Side-chain requirements of a minibinder for methylmalonyl-CoA epimerase

The surface that the binder covers on its target, a bacterial methylmalonyl-CoA epimerase, is made up of strands, short helices and loops, with hydrophobic side chains lying among polar and charged ones. The binder is a 63-residue miniprotein with three helices. All structures and binding outcomes described here are computed, and none is an experimental measurement.

Target sequence: MIRKIDHIGIAVADAAAALKVFRDALGLELVGTEPVPSQKLVSYHLRVGESNLELLVPSDPESVIARFLEKRGPGIHHIALAVEDIAAEVERMKAAGLQPLAEKPSLGAGGKQVLFFHPQTTGGVLLELCQGSDGAEDGRSGPPA

Starting binder sequence: SNMTEEEKEERAEDLLKLMMEYRPEFFEDEDGEISEKEIERYRKMLREAVDKEEAQFIVAQVF

Backbone model:
């Protein structure tokens, strides 16, 4: 079962400029900042109800997000849906013709299981499923979910 | 994962081909020419990410 939007990932070039909009003008609470050195980016987490906006900011011109910004411009990068049983949802979505980007979920930030689907099979939207225990303190081992 | 080194290399190459098919512009230089340097950069990133079971995150950031 899909429970909620867990987060929306948003690619932006400059954290300060984006925070002026999302934190200062809109009044959203910055609840976390997560460096992701393996991806050469910093993720800024802004709370909206039970969901987050995740600002994905390159920390190095060699990052993939920096190249995304160069080629695609800033904007919504992906939508993540929180699920109760990722294995069951993945099988249901594969049966409907959606194509996962990996054979099995990967471990992402916060100890969450994560699986992306090819946007050609989801109407052009980069879609993520995530499952996990929010608030796990023992591992920030993966890129932003 | 119980993948062999050969299977890991094959998977990284398959993902690289998938990225090049869907987002060819990521593999071009400023003049729009195919960049072997960028292809090798992504191949290396994917191969390392396969070892860590994180390759889909590289692919997703291109998509």
């Amino acid at each position: 079962m899909i429970r909620k939007i867990d987060h929306i990932g948003i690619a932006v070039a400059d954290a300060a400029a984006a925070l002026k909009v999302f934190r200062d003008a809109l009044g959203l609470e910055l609840v976390g900042t997560e460096p992701v050195p393996s991806q050469k980016l910093v993720s800024y987490h802004l709370r909206v109800g039970e969901s987050n906006l995740e600002l994905l900011v390159p920390s190095d011109p060699e990052s993939v997000i920096a190249r995304f910004l160069e080629k695609r411009g800033p904007g919504i990068h992906h939508i993540a849906l929180a699920v109760e049983d990722i294995a069951a949802e993945v099988e249901r979505m594969k049966a409907a013709g959606l194509q996962p980007l990996a054979e099995k979920p990967s471990l992402g930030a916060g100890g969450k299981q994560v699986l992306f689907f090819h946007p050609q099979t989801t109407g052009g939207v980069l879609l993520e499923l995530c499952q996990g225990s929010d608030g796990a303190e023992d591992g920030r081992s993966g890129p932003p979910a | 994962s119980n993948m062999t080194e050969e299977e890991k290399e094959e998977r990284a190459e398959d993902l690289l081909k998938l990225m090049m098919e869907y987002r060819p512009e990521f593999f071009e230089d400023e003049d729009g020419e195919i960049s072997e340097k960028e292809i090798e950069r992504y191949r290396k990133m994917l191969r390392e990410a396969v070892d860590k079971e994180e390759a889909q995150f590289i692919v997703a950031q291109v998509f």

In the starting model, the binder's first helix lies beside the target's His118, Pro119 and Gln120. The following loop and second helix meet the target's stretch from Glu62 to Arg72, while the third helix rests against the strand that carries the target's Val114 and Phe116. Each variant is made from, and compared with, the best design so far, called the reference.

1. With phenylalanine in place of Arg23, the variant's predicted affinity for the target decreases sharply. Arg23 lies in the binder's loop after the first helix, close to the target's Arg72. Removing one of two neighbouring positive charges might be expected to help, yet the variant cannot be placed reliably on the target. The contacts do not explain the loss, and the starting design remains the reference.

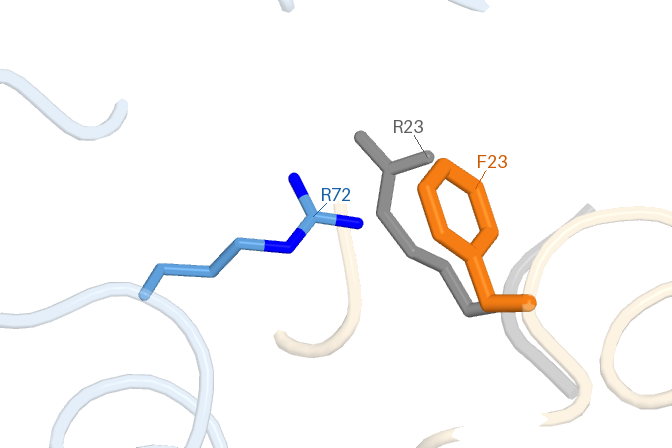
Phenylalanine (orange, the new side chain) in place of the binder's Arg23 (gray, the old one), with the target's Arg72 in blue. Each close-up shows one of several predicted models, with close polar atoms joined by dashes; the description keeps to bonds found in a majority of the models.

2. Benchmarked against the reference, the variant with asparagine in place of Gln61 ranks about equally for predicted binding. From the third helix, Gln61 hydrogen-bonds to the target's Gln39 and touches Val64 and Ile65. The shorter amide keeps both hydrophobic neighbours but bonds to the target's His77 instead, while the binder's Ala60 loses its own bond to that histidine. One polar arrangement seems to be worth about as much as the other, and Gln61 stays.

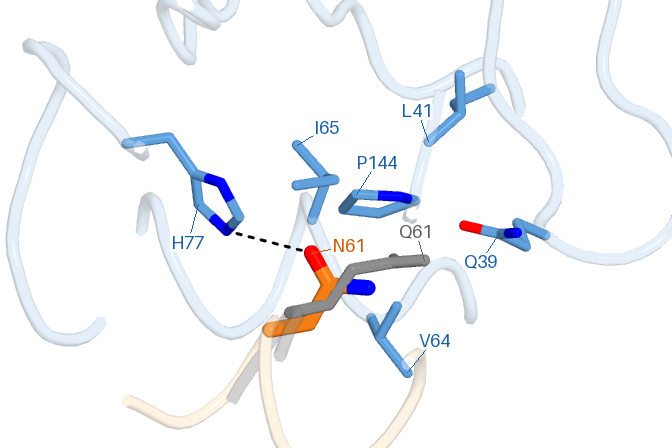
Asparagine in place of the binder's Gln61, with the target's Gln39, Val64, Ile65 and His77.

3. As far as binding the target goes, methionine in place of Leu18 is predicted to be beneficial. Both side chains reach from the first helix to the target's His118, and the only other change is that the binder's Gln56 no longer nestles against the target's Ser106. Flexible, unbranched methionine may fit the histidine ring more comfortably, although the contacts alone do not show why it is preferred. The Met18 variant becomes the reference.

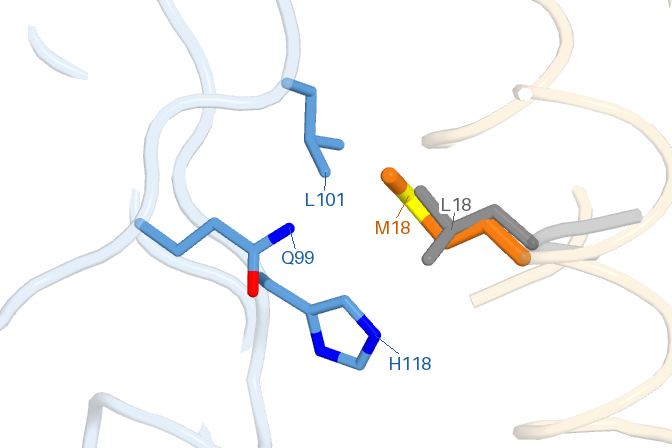
Methionine in place of the binder's Leu18, with the target's Gln99, Leu101 and His118.

4. The binder bearing methionine in place of Phe57 is expected to hold the target about as well as the reference. In the third helix, the phenyl ring covers the target's Ser106, Val114, Phe116 and Pro143, whereas methionine reaches only Val114. Elsewhere, the binder's Gln56 settles back against Ser106 and its Gln61 gains a backbone hydrogen bond with the target's His77, which may offset the smaller footprint. The mutation is not carried forward.

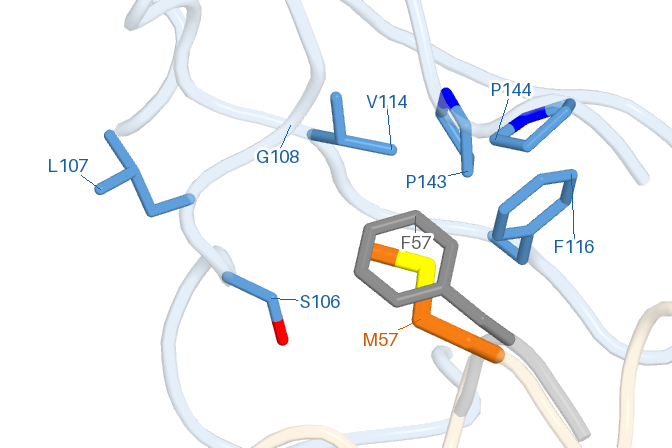
Methionine in place of the binder's Phe57, with the target's Ser106, Val114, Phe116 and Pro143.

5. The variant with glutamate in place of Tyr22 is predicted to lose affinity for the target. Tyr22, in the first helix, spreads its ring across the target's His118, Pro119 and Gln120. Glutamate offers only a hydrogen bond to His118, and the binder's Met18 also loses touch with that residue. A single polar link is apparently poor compensation for a broad aromatic face, so Tyr22 is kept.

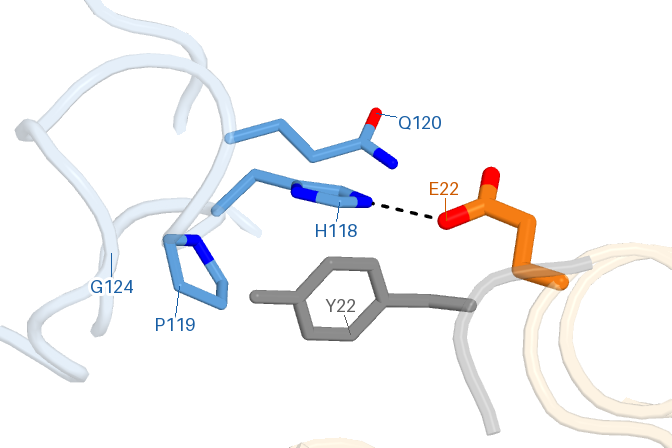
Glutamate in place of the binder's Tyr22, with the target's His118, Pro119 and Gln120.

6. For phenylalanine in place of Ala60, the computed result is much weaker binding to the target. Ala60, in the third helix, sits against the target's Phe116 and hydrogen-bonds through the backbone with His77. The variant has no dependable bound structure. Where the helix comes this close to the target, there is probably room for a methyl group but not for a ring, and the alanine stays.

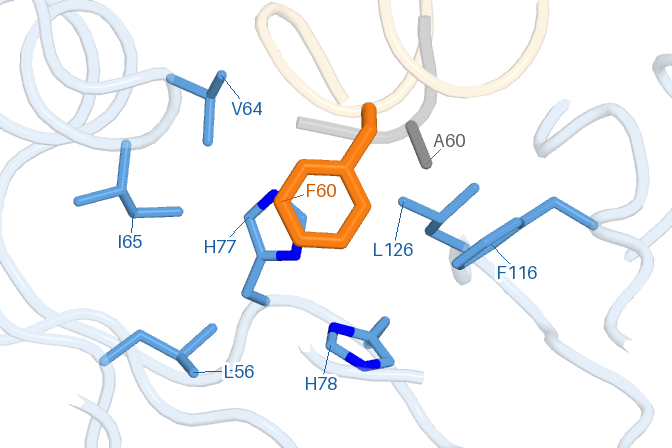
Phenylalanine in place of the binder's Ala60, with the target's His77, Phe116 and Leu126.

7. With alanine in place of Phe63, the variant's modelled affinity falls steeply. The binder's last residue lays its ring among the target's Leu101, His118, Pro119 and Leu126, and without that ring the position of the binder becomes uncertain. Alanine presumably leaves this largely hydrophobic recess unfilled, which suggests that the terminal side chain serves as an anchor. The reference is unchanged.

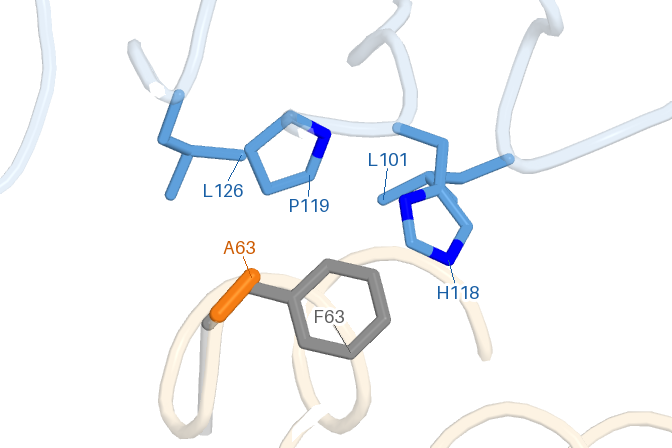
Alanine in place of the binder's Phe63, with the target's Leu101, His118, Pro119 and Leu126.

8. Set against the reference, the variant with methionine in place of Tyr22 ranks far lower for predicted binding. No trustworthy complex emerges to replace the one in which tyrosine covers the target's His118, Pro119 and Gln120. Since neither a charged nor a hydrophobic flexible chain can stand in for it, the flat ring itself is probably what suits this patch. Tyr22 is again retained.

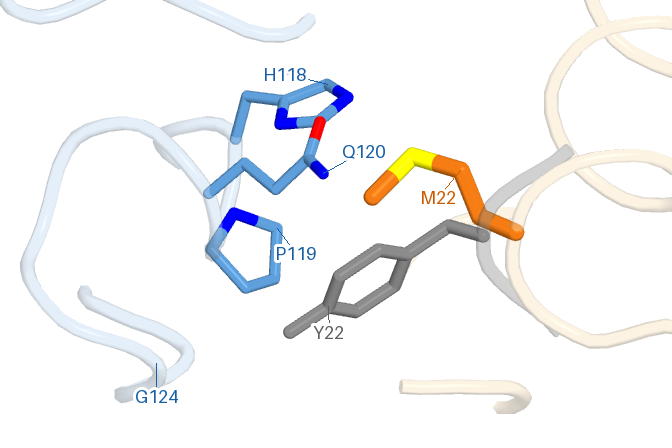
Methionine in place of the binder's Tyr22, with the target's His118, Pro119 and Gln120.

9. In terms of predicted binding, methionine in place of Leu15 is neutral. Leu15, in the first helix, only grazes the target's Leu101, while the longer methionine makes contact with Ala102. The binder's Gln56 moves against the target's Ser106, but its Phe26 and Glu28 lose their backbone hydrogen bonds with the target's Arg67, and Glu38 no longer leans on that arginine. The gains and losses may cancel, and Leu15 stays.

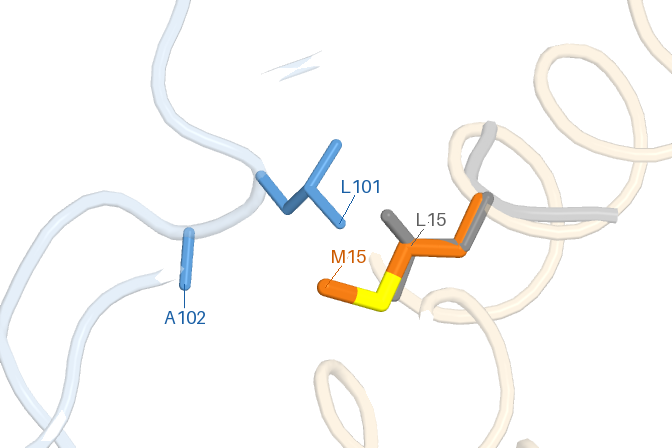
Methionine in place of the binder's Leu15, with the target's Leu101 and Ala102.

10. The binder bearing phenylalanine in place of Arg23, now alongside Met18, is expected to bind far worse than the reference. As before, the arginine near the target's Arg72 is removed and no reliable docked arrangement results. The loop may need arginine for its own shape, or may tolerate an exposed hydrophobic ring poorly, but the contacts cannot settle this. Arg23 is kept.

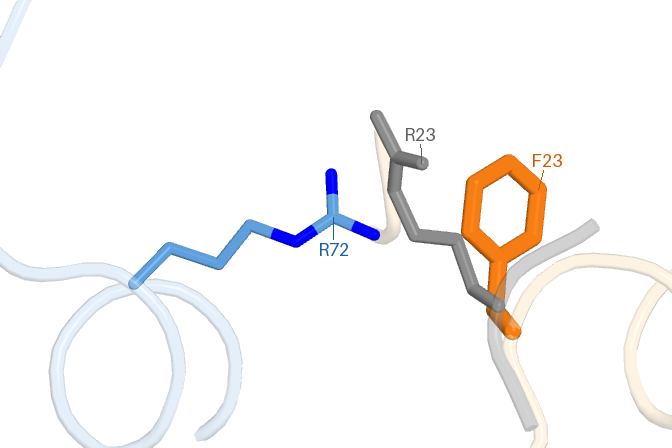
Phenylalanine in place of the binder's Arg23, with the target's Arg72.

11. The variant with asparagine in place of Gln56 is predicted to lose much of its affinity. From the third helix, Gln56 lies along the target's Leu101, Ala102, Leu115 and Phe116, and hydrogen-bonds to Ser106 and to the backbone of Val114 and Phe116. Asparagine has the same amide but is a methylene shorter, and it merely brushes the site without making those bonds. Reach therefore seems as important as chemistry, and Gln56 is retained.

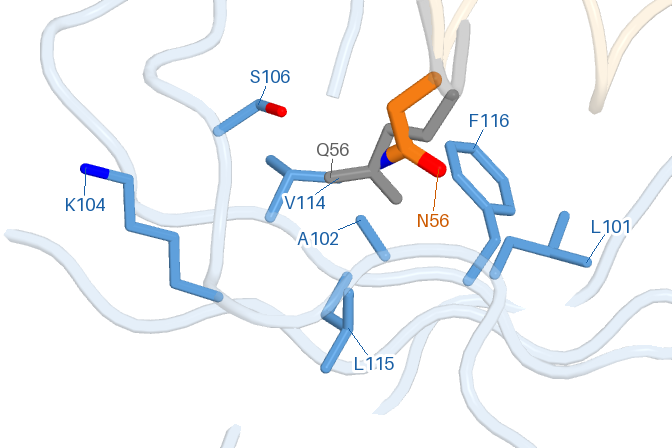
Asparagine in place of the binder's Gln56, with the target's Leu101, Ala102, Ser106, Val114, Leu115 and Phe116.

12. For proline in place of Glu28, the calculation gives weaker binding. Glu28, in the loop between the first two helices, makes a backbone hydrogen bond with the target's Arg67, whereas proline has no persistent contact with the target. The binder's Phe26 also loses its backbone bond with Arg67, and its Tyr42 parts from the same residue. Proline restricts the main chain and may bend the loop away from the arginine. The mutation is dropped.

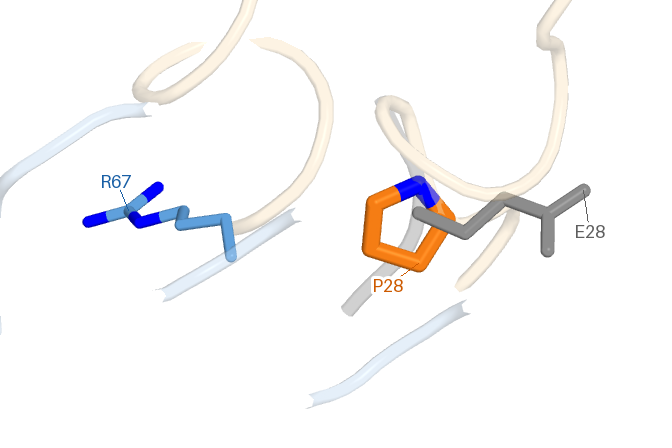
Proline in place of the binder's Glu28, with the target's Arg67.

13. With leucine in place of Met45, the variant's predicted affinity is maintained. Met45 extends from the second helix to the target's Val64, which the shorter leucine hardly reaches. Elsewhere, the binder's Glu53 gains a salt bridge with the target's Lys104. Either the valine contact contributes little or the ion pair makes up for it, and Met45 remains in the reference.

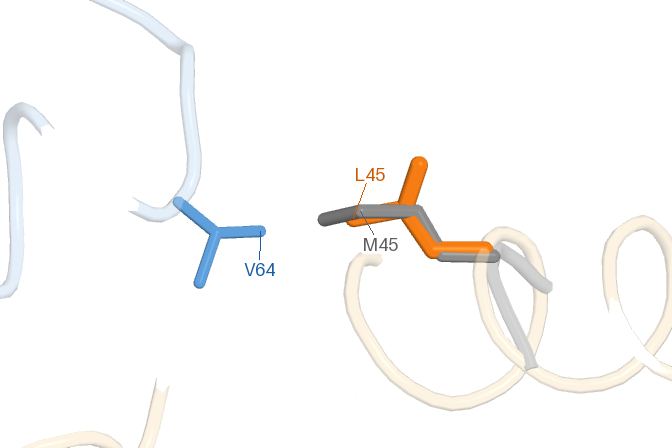
Leucine in place of the binder's Met45, with the target's Val64.

14. Compared with the reference, the variant with leucine in place of Phe57 ranks about level for modelled binding. Leucine keeps contact with the target's Ser106 and Phe116 but gives up Val114 and Pro143. As with methionine here, the binder's Gln56 gains contact with Ser106 and its Gln61 a backbone bond with His77, although this time its Tyr42 leaves the target's Arg67. The position seems to accept sizeable hydrophobic side chains with or without a ring. Phe57 stays.

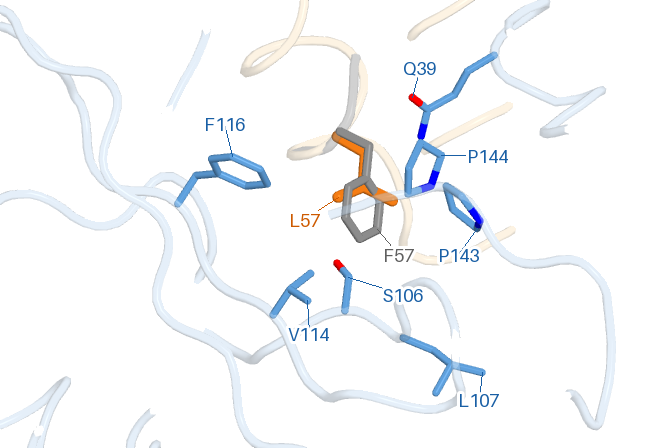
Leucine in place of the binder's Phe57, with the target's Ser106, Val114, Phe116 and Pro143.

15. Where binding is concerned, leucine in place of Gln61 is predicted to be an advantage. Leucine still touches the target's Gln39, Val64 and Ile65 but cannot hydrogen-bond to Gln39. The binder's Phe26 and Glu28 also lose their backbone bonds with the target's Arg67, and Glu38 its close contact there. A gain despite these losses suggests that a hydrocarbon suits the valine and isoleucine better than either amide does. The variant, with Met18 and Leu61, becomes the reference.

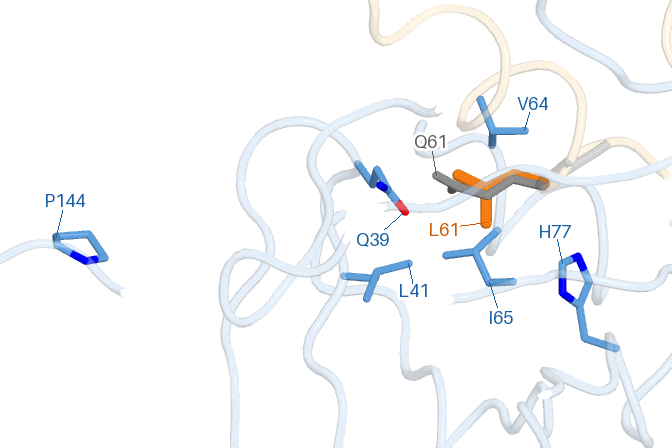
Leucine in place of the binder's Gln61, with the target's Gln39, Val64 and Ile65.

16. The binder bearing leucine in place of Arg11 is expected to bind about as well as the reference. Arg11, in the first helix, donates a hydrogen bond to the backbone of the target's Leu101, while leucine makes no lasting contact. That bond evidently adds little, perhaps because water can serve as an equally good partner. Arg11 is left as it is.

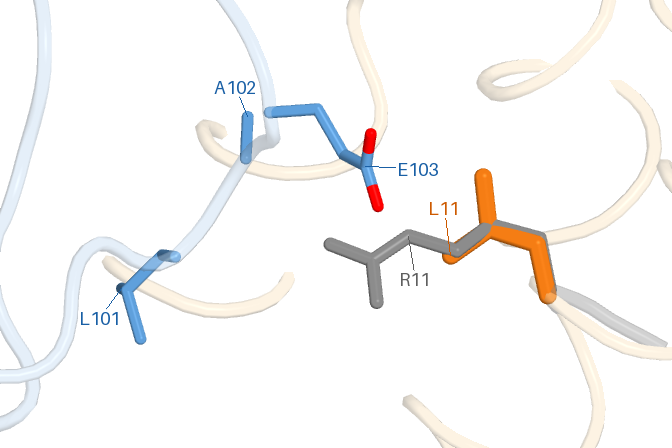
Leucine in place of the binder's Arg11, with the target's Leu101, Ala102 and Glu103.

17. The variant with tryptophan in place of Leu61 is predicted to gain affinity for the target. The indole keeps leucine's contacts with the target's Val64 and Ile65, extends to its Ala11, Leu41, Leu56, Phe68 and His77, and restores a hydrogen bond to Gln39. It appears to fill a hydrophobic pocket that the smaller residues only border. The binder's Phe26 and Glu28 regain their backbone bonds with Arg67 and its Glu25 forms one with Lys71, while its Arg23, Tyr42 and Phe63 ease away from the target's Arg72, Val64 and Leu126, respectively. The mutation is carried forward.

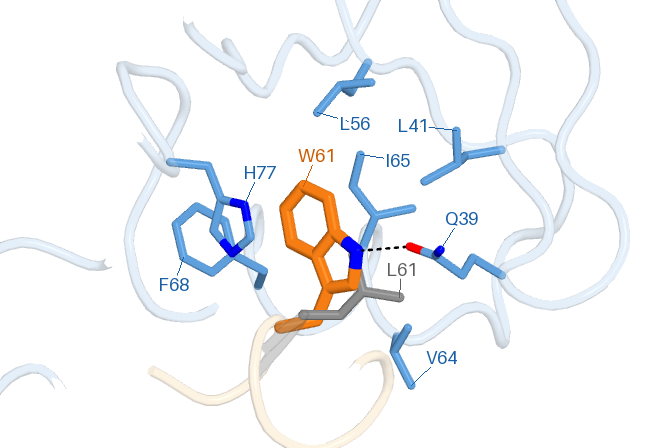
Tryptophan in place of the binder's Leu61, with the target's Gln39, Leu41, Leu56, Val64, Ile65, Phe68 and His77.

The best design overall has methionine in place of Leu18 and tryptophan in place of the original Gln61. It is predicted to bind far better than the starting design, and its interface is modelled with confidence.

Final binder sequence: SNMTEEEKEERAEDLLKMMMEYRPEFFEDEDGEISEKEIERYRKMLREAVDKEEAQFIVAWVF

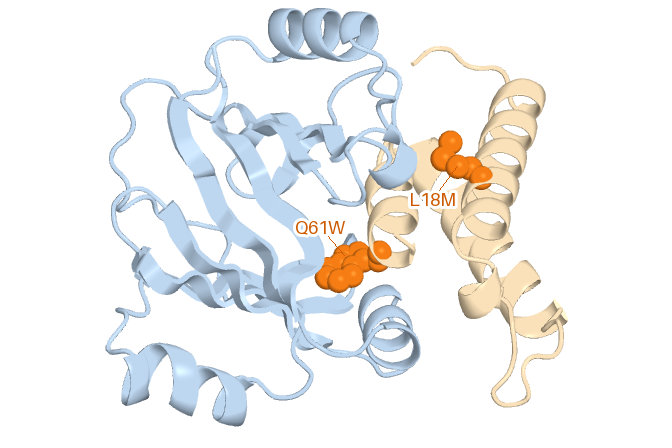
The final complex, with the target in pale blue, the binder in pale orange and the side chains that differ from the start as orange spheres.

Taken together, the predictions favor a binder that grips this target through its third helix and terminal residue. They call for glutamine at position 56, long enough to bond with the target's strand backbone, and a small residue at 60, where the helix closely approaches the target. Position 61 does best with tryptophan, which combines a large hydrophobic surface with a hydrogen-bond donor for the target's Gln39. Around the target's His118 and Pro119, the preferred binder residues are the aromatic Tyr22 and Phe63, together with methionine at 18. Binder positions 11, 15, 45 and 57 are more forgiving, at least toward the leucine or methionine replacements tried.

The predictions argue against shortening Gln56, putting a bulky ring at position 60, or removing the rings at 22 and 63. In the binder's loop beside the target's Arg67 and Arg72, they also disfavor proline at 28 and phenylalanine at 23, even though the latter removes an apparent charge repulsion.